# Side-chain swaps in an antibody against an archaeal CoA-binding protein

The target is a CoA-binding domain-containing protein from Archaea.

Target sequence: MSPREILKKYDVIAFVGASKSPEKEAYTVPAYMKEHGYTIIPVNPTADQILGEKAYKSLTDLPPELAKKVDIVDVFRPSEELPQVAGQVIEMRKKYGRPYAFWAQLGLENEEAKRMLSENKIPYVMNACLRVVHKLL

Starting antibody Fv, numbered sequentially along each chain: VH: EVQLVQSGAEVKKPGSSVKVSCKASGGSFSRDAISWVRQAPGQGLEWMGGINLVLGTANYAQKFQGRVTITADESTSTAYMELSSLRSEDTAVYYCARQLRGETLDIIWGQGTLVTVSS VL: NFMLTQPHSVSESPGKTVTISCTRSSGNIEGSKFYWYQQRPGSAPTTVIYRNSFRASGVPDRFSGSIDSSSNSASLTISGLKTEDEADYYCQSDDESLNIVVFGGGTKLTVL

Co-folded model of the target and the binder:
Amino acid sequence: MSPREILKKYDVIAFVGASKSPEKEAYTVPAYMKEHGYTIIPVNPTADQILGEKAYKSLTDLPPELAKKVDIVDVFRPSEELPQVAGQVIEMRKKYGRPYAFWAQLGLENEEAKRMLSENKIPYVMNACLRVVHKLL
Amino acid sequence: EVQLVQSGAEVKKPGSSVKVSCKASGGSFSRDAISWVRQAPGQGLEWMGGINLVLGTANYAQKFQGRVTITADESTSTAYMELSSLRSEDTAVYYCARQLRGETLDIIWGQGTLVTVSS
Amino acid sequence: NFMLTQPHSVSESPGKTVTISCTRSSGNIEGSKFYWYQQRPGSAPTTVIYRNSFRASGVPDRFSGSIDSSSNSASLTISGLKTEDEADYYCQSDDESLNIVVFGGGTKLTVL
């Protein structure tokens, strides 16, 4: 499934590493997606709220009723942390049957995370900006 | 085809409550946002609140906080707006509006429900 | 919270062009999204423009929307006016950061 197909089919995104800071892409990309009809779920260990939405400390802190509706996990975390997030996504997939896709933002990719996701048959996009891909729809 | 069909007109006494329904067809109801907007006779559109069905959260305009409750039943694809402690100033047409998801972000309106509050 | 101000009424002759403004009272409109609704007497609103400049399905291309950051306003422009364009027009803006929806007061368009 291509990056554009993922964004056409799915519309609920958990943003791991979302930021409260309006000057950062980890804020402006989620803001753009929210403005374009996507439901955003911020994940940030220290923030209570981002973009008017309740922020959760981790993917594993999502209540089950919300976790089972997440389509895409999008990551604004350093490349070396991608395997940890991929592991959390794999466990969510086993437990809830979701998410359907893993997405690492521009400049972020990790070969171990790719291997983990491939072995668990989870589609992924890395080193790509959600906003840029969405503008090409 | 996406459609919203609202419940029929109601006449209410001051101090009572009204619950208006909004049944959706077409699209994926469980992933939509539903807003409630009212219009008093000869007046403009006034947002009352809305619900995001993915998040399960409702948000209300400050003017209506404490008097309005917005809910939904996914099994029947129906949203509800309940307004309590009615007074004559609440006489209005009540609309539901649905923001579609996916490729279009268009907003679809229900036909409106007249609520008349008279002593 | 901000308010959206529209002129109370505008009028223009068939075949001409009219612009209806929607001015935000406070804060920068940068990043805000504007919607325009048409409402004929006795009818529910219908969407004309969504998210600043996109036409809703079935809306003629003589309807257009725009944003002007210098005047902190959005505009609905209707060219080639027809008598069936006579209606009330409302602007709306969302503040997605605060989950707030605000409507303008409405503009009565008369086509004479």
């Amino acid at each position: 499934m291509s990056p554009r197909e993922i964004l056409k089919k799915y519309d609920v995104i958990a943003f791991v590493g979302a930021s409260k800071s309006p000057e950062k892409e980890a804020y402006t990309v989620p803001a753009y997606m929210k403005e374009h009809g996507y439901t955003i779920i911020p994940v940030n260990p220290t923030a209570d709220q981002i973009l008017g939405e309740k922020a959760y400390k981790s993917l594993t802190d999502l209540p089950p009723e919300l976790a089972k509706k997440v389509d895409i996990v999008d990551v604004f975390r350093p490349s070396e942390e991608l395997p940890q997030v991929a592991g959390q996504v794999i466990e969510m997939r086993k437990k809830y049957g979701r998410p359907y896709a893993f997405w690492a933002q521009l400049g972020l990719e990790n070969e171990e995370a790719k291997r983990m996701l491939s072995e668990n048959k989870i589609p992924y996009v890395m080193n790509a900006c959600l906003r840029v891909v969405h503008k090409l729809l | 085809e996406v459609q919203l069909v609202q419940s029929g007109a109601e006449v209410k006494k001051p101090g009572s409550s009204v619950k208006v329904s909004c049944k959706a067809s077409g699209g994926s109801f469980s992933r939509d946002a539903i807003s409630w907007v009212r219009q008093a006779p000869g007046q403009g559109l006034e947002w009352m609140g809305g619900i995001n069905l993915v998040l399960g959260t409702a948000n209300y305009a400050q003017k209506f906080q404490g008097r309005v409750t917005i809910t939904a039943d996914e099994s029947t694809s129906t949203a509800y707006m309940e307004l309590s402690s009615l007074r004559s100033e609440d006489t209005a047409v009540y609309y539901c509006a649905r923001q579609l998801r996916g490729e279009t972000l268009d907003i679809i309106w229900g036909q409106g429900t007249l609520v008349t509050v008279s002593s | 919270n901000f308010m959206l101000t529209q002129p109370h009424s505008v009028s223009e002759s068939p075949g001409k062009t009219v612009t209806i403004s929607c001015t935000r009272s406070s804060g920068n409109i940068e990043g805000s999204k504007f919607y325009w609704y048409q409402q004929r007497p006795g009818s529910a609103p219908t969407t004309v423009i969504y998210r600043n400049s996109f036409r809703a399905s079935g809306v003629p291309d003589r309807f257009s929307g725009s944003i002007d950051s210098s005047s902190n306003s959005a505009s609905l422009t209707i060219s080639g006016l027809k008598t069936e364009d006579e209606a009330d027009y409302y602007c709306q803006s969302d503040d997605e950061s605060l989950n707030i929806v605000v409507f303008g007061g409405g503009t009565k368009l008369t086509v004479l």

Every structure and binding verdict here comes from computation rather than experiment.

1. Does swapping light-chain Gly31 to Ser and Ser97 to Pro damage the interface? Yes, binding is predicted to suffer. Originally, Gly31 only grazes target Glu35, and Ser97 brushes target Leu51 and Gly52. The variant cannot be placed reliably on the target. Losing a glycine and adding a proline both restrict the backbone, which may disturb CDR-L1 and CDR-L3, but neither swap can be singled out. The starting antibody remains the working design.

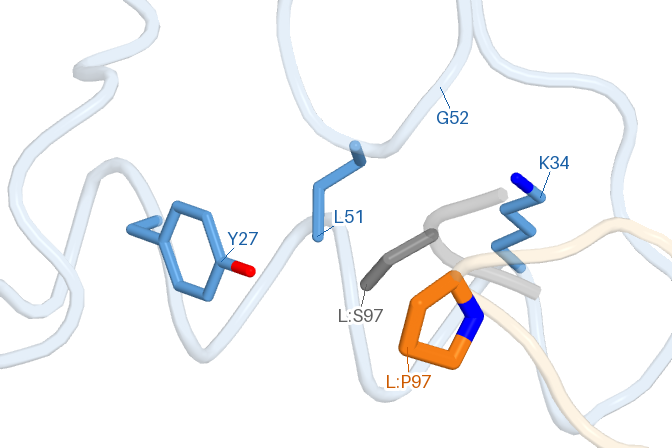
Light-chain Ser97 to Pro, with the old side chain gray, the new one orange, and target Tyr27, Lys34, Leu51 and Gly52 blue. Each close-up shows one of several predicted models, with close polar atoms joined by dashes; only those that persist from model to model count as bonds in the text.

2. Is heavy-chain Val54 to Gln, together with heavy-chain Leu105 to Tyr, an improvement or a regression? A predicted regression. Val54 in CDR-H2 nestles against target Val12, Thr39 and Lys69, while Leu105 in CDR-H3 has no consistent partner. No dependable complex emerges after the swaps. A polar amide may suit the valine's patch poorly, though the tyrosine could also contribute.

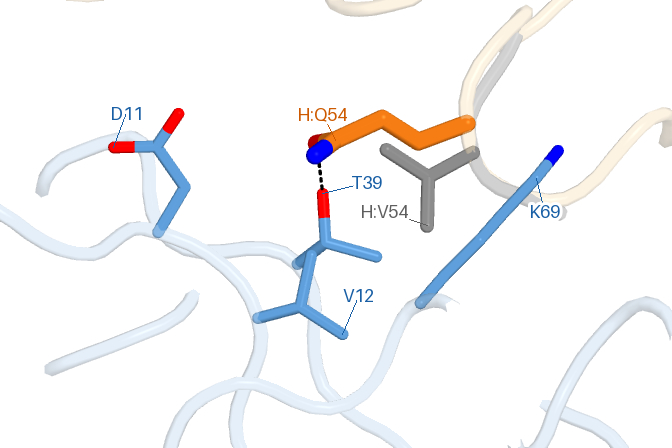
Heavy-chain Val54 to Gln, with target Asp11, Val12, Thr39 and Lys69.

3. What is the verdict on heavy-chain Ile107 to Pro plus light-chain Asn99 to Thr? Unfavourable; modelled binding goes down. Asn99 in CDR-L3 hydrogen-bonds to target Lys34 and the backbone of target Gly52, whereas Ile107 makes no lasting contact. The variant's placement is uncertain. Threonine may fail to reach both partners, or proline may distort CDR-H3.

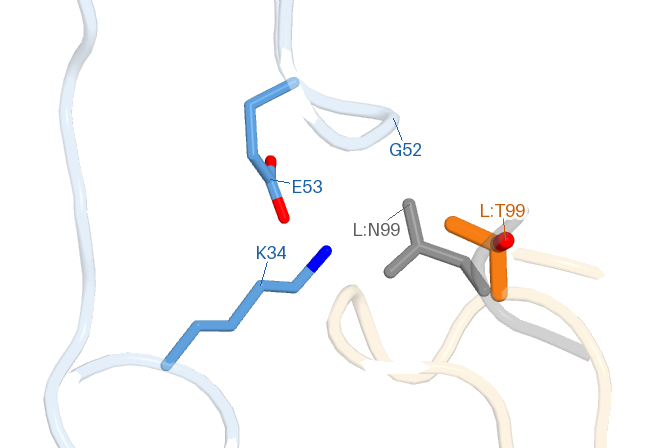
Light-chain Asn99 to Thr, overlaid on the earlier pose, with target Lys34, Gly52 and Glu53.

4. Does heavy-chain Val54 to Trp gain or lose affinity? It loses predicted affinity. Valine's packing against target Val12, Thr39 and Lys69 gives way to a model with no clear binding position. Val12 and Thr39 lie in strands, whose fairly rigid surface may leave too little room for an indole ring.

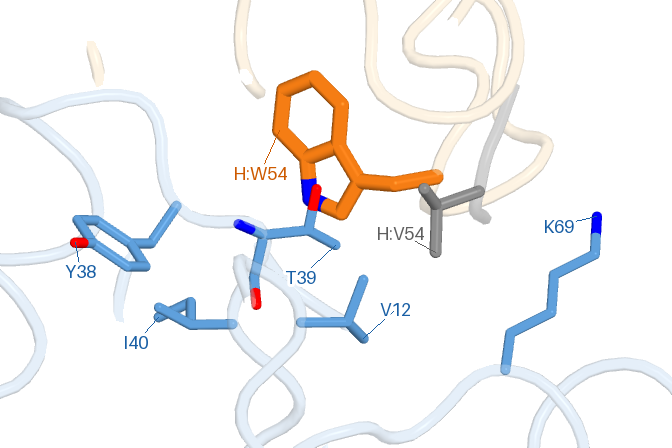
Heavy-chain Val54 to Trp, overlaid on the earlier pose, with target Val12, Tyr38, Thr39, Ile40 and Lys69.

5. How does heavy-chain Val54 to Thr affect affinity? Computed affinity decreases. Threonine has nearly the shape of valine, with a hydroxyl replacing one methyl, yet the antibody no longer settles convincingly on the target. This suggests that the patch formed by target Val12, Thr39 and Lys69 needs a nonpolar partner as well as a good fit, since burying an unpaired hydroxyl is costly.

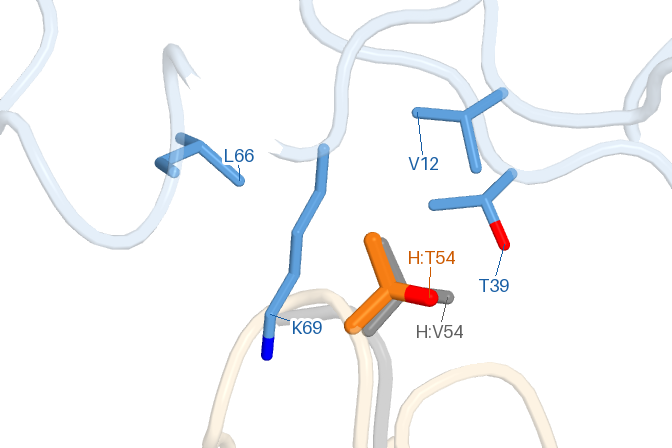
Heavy-chain Val54 to Thr, with target Val12, Thr39, Leu66 and Lys69.

6. Do heavy-chain Asn52 to Asp and light-chain Gly31 to Tyr loosen the antibody's hold? Yes, the predicted hold is reduced. Both original residues make only glancing contact, Asn52 in CDR-H2 with target Thr39 and Gly31 with target Glu35. The variant yields no trustworthy structure, and such faint contacts cannot tell us whether the new charge or the new bulk is responsible.

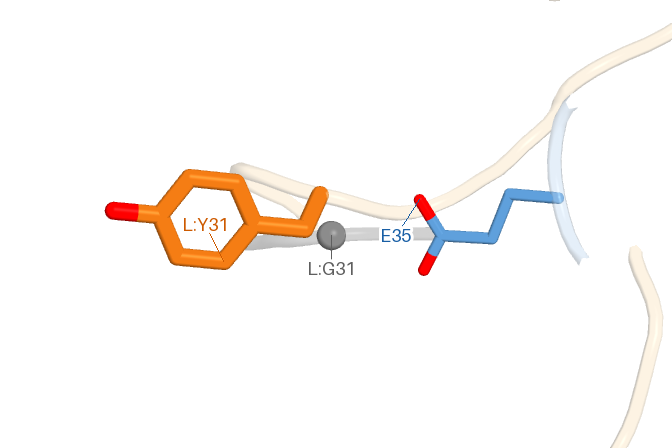
Light-chain Gly31 to Tyr, overlaid on the earlier pose, with target Glu35.

7. Does light-chain Asn99 to Asp harm the interface? Yes, binding is expected to suffer. An acid beside target Lys34 looks attractive, but asparagine also hydrogen-bonds to the backbone of target Gly52, and aspartate has no side-chain donor to offer. Nearby target Glu53 might repel it too. Both explanations are inferences, because the new binding geometry is unresolved.

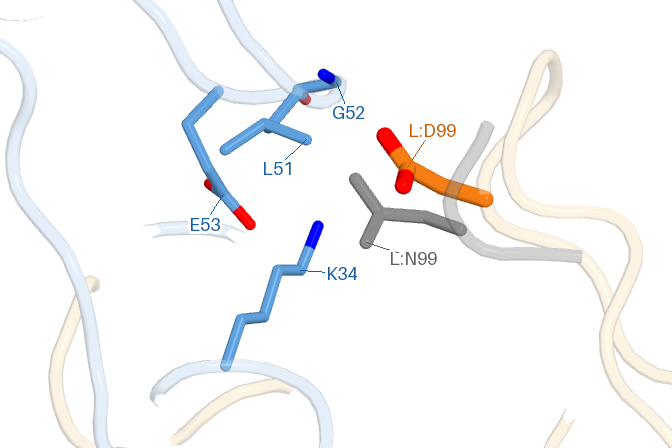
Light-chain Asn99 to Asp, overlaid on the earlier pose, with target Lys34, Leu51, Gly52 and Glu53.

8. Is heavy-chain Arg31 to Leu a step forward or back from the working design? A step back in predicted binding. This CDR-H1 arginine forms salt bridges with target Asp11 and Asp71, although it also sits near the positive target Arg98. With leucine, no well-defined complex appears. Losing the bridges probably costs more than relieving the repulsion saves.

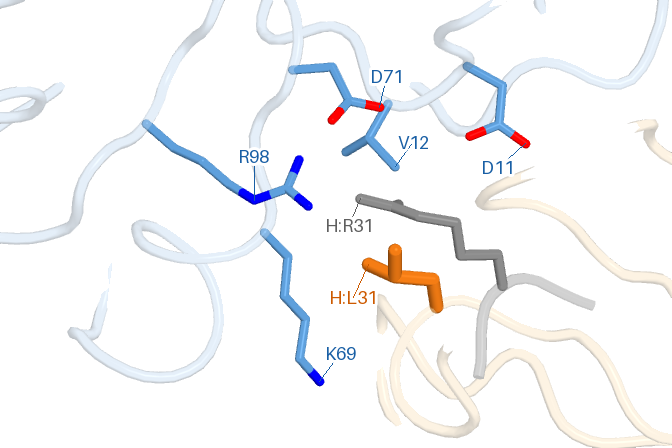
Heavy-chain Arg31 to Leu, with target Asp11, Val12, Lys69, Asp71 and Arg98.

9. What verdict does heavy-chain Arg31 to Leu earn alongside heavy-chain Leu105 to Tyr? Unfavourable; computed binding falls. Leucine at 31 again cannot pair with the target's aspartates, and the antibody's position is again in doubt. Tyrosine at 105, where leucine had no regular contact, does not make up the loss. Its own effect is unknown, since it also had a companion swap in round 2.

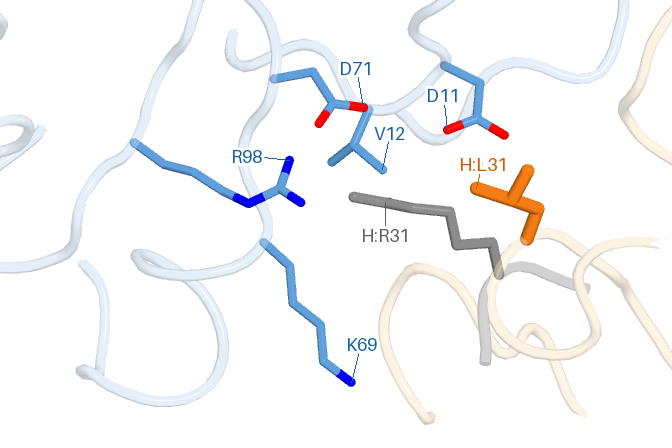
Heavy-chain Arg31 to Leu, overlaid on the earlier pose, with target Asp11, Asp71 and Arg98.

10. Does light-chain Glu96 to Ala raise or lower affinity? It raises predicted affinity by a large margin. This CDR-L3 glutamate lies against target Lys34 and Glu35, with its backbone hydrogen-bonded to Lys34. Alanine keeps both the backbone bond and the packing against Lys34. The likely benefit is the removal of a negative charge beside Glu35, and it comes even though heavy-chain Arg101 loses a hydrogen bond to the backbone of target Gly37. Ala96 enters the working design.

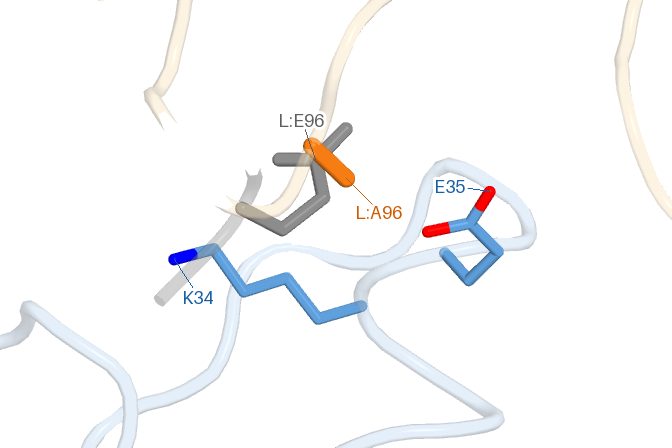
Light-chain Glu96 to Ala, with target Lys34 and Glu35.

11. What does heavy-chain Val54 to Met do to affinity? Modelled affinity drops sharply. Valine rests on target Val12, Thr39 and Lys69, while the methionine variant finds no convincing fit. Being nonpolar is evidently not enough here. A long, flexible side chain may fill this spot less well than a compact, branched one.

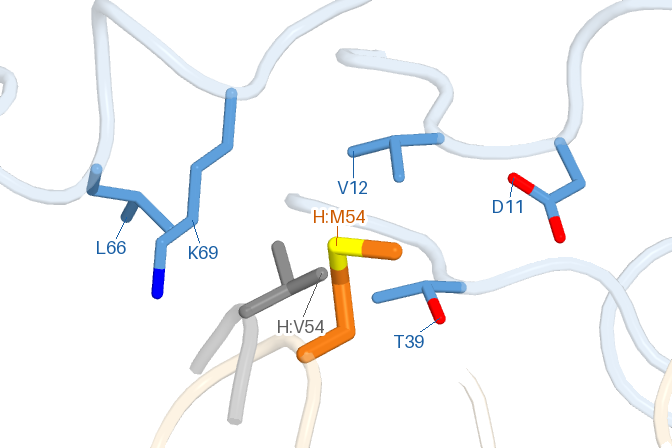
Heavy-chain Val54 to Met, with target Asp11, Val12, Thr39, Leu66 and Lys69.

12. Does heavy-chain Val54 to Ile weaken the hold on the target? No, the predicted hold is about the same. Isoleucine meets the same target residues, Val12, Thr39 and Lys69. Like valine, it is both nonpolar and branched next to the backbone, a combination that Gln, Trp, Thr and Met all lack. Its extra carbon brings no clear advantage, so the working design keeps valine.

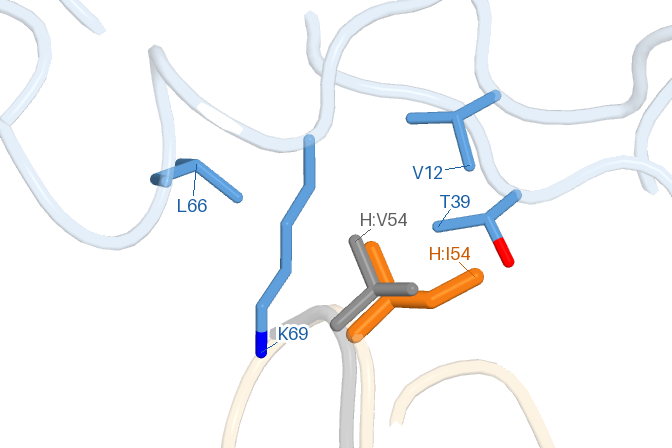
Heavy-chain Val54 to Ile, with target Val12, Thr39, Leu66 and Lys69.

13. Does heavy-chain Leu105 to Arg damage the interface? No, it is predicted to benefit binding. Where leucine had no stable contact, arginine forms a salt bridge with target Asp11, hydrogen-bonds to the backbone of target Gly37 and leans on target Tyr38. Meanwhile, heavy-chain Arg101 gives up the salt bridge it had with Asp11 and regains its bond to Gly37. Arginine's reach and charge seem well matched to loops that offer an acid and exposed backbone. This swap is carried forward.

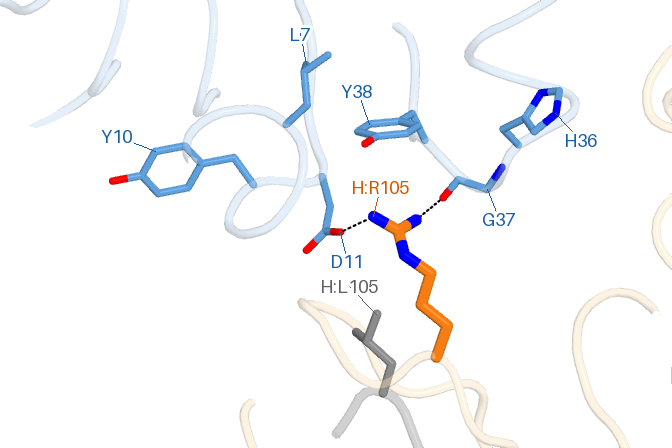
Heavy-chain Leu105 to Arg, with target Leu7, Tyr10, Asp11, His36, Gly37 and Tyr38.

14. Is heavy-chain Leu55 to Ser an improvement or a regression over the working design? A regression in computed binding. Leucine in CDR-H2 sits against target Thr39, whereas serine loses that contact and only skims target Leu66. The small polar side chain probably covers too little of the strand surface, so leucine stays.

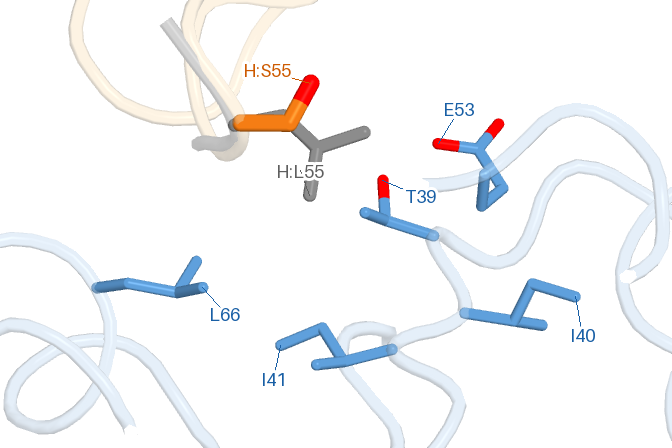
Heavy-chain Leu55 to Ser, with target Thr39, Ile40, Ile41, Glu53 and Leu66.

15. How should we judge light-chain Gly31 to Glu paired with light-chain Lys33 to Ala? Favourably; predicted binding rises greatly. In CDR-L1, glycine scarcely reached target Glu35, but glutamate lies against target Tyr32 and forms salt bridges with target Arg131 and Lys135. Alanine stays in contact with target His36 while dropping the hydrogen bond that lysine made to it. Elsewhere, heavy-chain Arg31 gains packing against target Lys69, and light-chain Phe54 against target Leu137. Heavy-chain Arg105 adds a hydrogen bond to the backbone of target Lys8, as heavy-chain Glu103 loses its packing against that residue. Both swaps make the loop more negative, which plausibly suits the target's basic helix, but their separate shares are unknown. Both are kept.

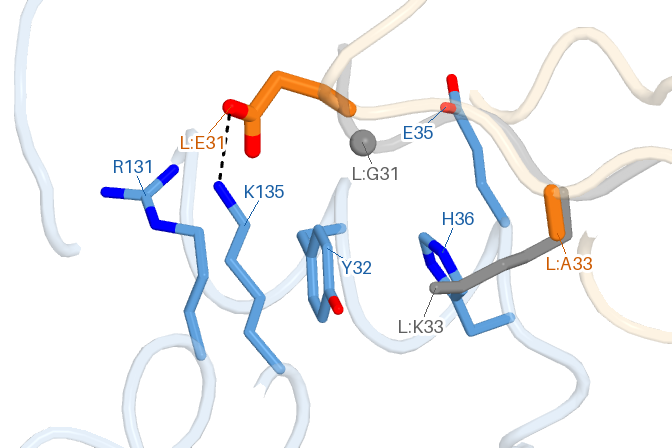
Light-chain Gly31 to Glu and Lys33 to Ala, with the old binder overlaid on the new pose beside target Tyr32, Glu35, His36, Arg131 and Lys135.

The best design overall combines heavy-chain Leu105 to Arg with light-chain Gly31 to Glu, Lys33 to Ala and Glu96 to Ala. Its interface is modelled with confidence, and it is predicted to bind far better than the starting antibody.

Its sequence: VH: EVQLVQSGAEVKKPGSSVKVSCKASGGSFSRDAISWVRQAPGQGLEWMGGINLVLGTANYAQKFQGRVTITADESTSTAYMELSSLRSEDTAVYYCARQLRGETRDIIWGQGTLVTVSS VL: NFMLTQPHSVSESPGKTVTISCTRSSGNIEESAFYWYQQRPGSAPTTVIYRNSFRASGVPDRFSGSIDSSSNSASLTISGLKTEDEADYYCQSDDASLNIVVFGGGTKLTVL

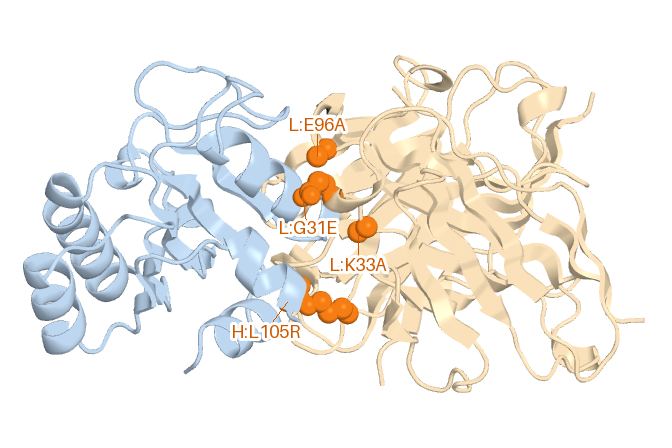
The whole final complex, with the target pale blue, the binder pale orange, and side chains that differ from the start as orange spheres.

What does this target want from a binder? On the heavy chain, the predictions favour arginines facing the target's acidic loops. In the final model, Arg31 pairs with target Asp71, and Arg105 pairs with target Asp11 while hydrogen-bonding to the target backbone at Leu7, Lys8 and Tyr10. Heavy-chain Asn52 and Arg101 add hydrogen bonds to target Thr39. For packing against that strand, the preference is for valine or isoleucine at heavy-chain 54 and leucine at 55.

On the light chain, the predictions favour glutamate at 31, facing target Arg131 and Lys135, in combination with alanine at 33. They also favour a small, neutral residue at 96, whose backbone bonds to target Lys34, and asparagine at 99 to link target Lys34 and Gly52.

The same predictions argue against acids at light-chain 96 or 99, against trading the charge at heavy-chain 31 for leucine, and against shrinking heavy-chain 55 to serine. At heavy-chain 54, they discourage polar, bulky aromatic and long, flexible side chains.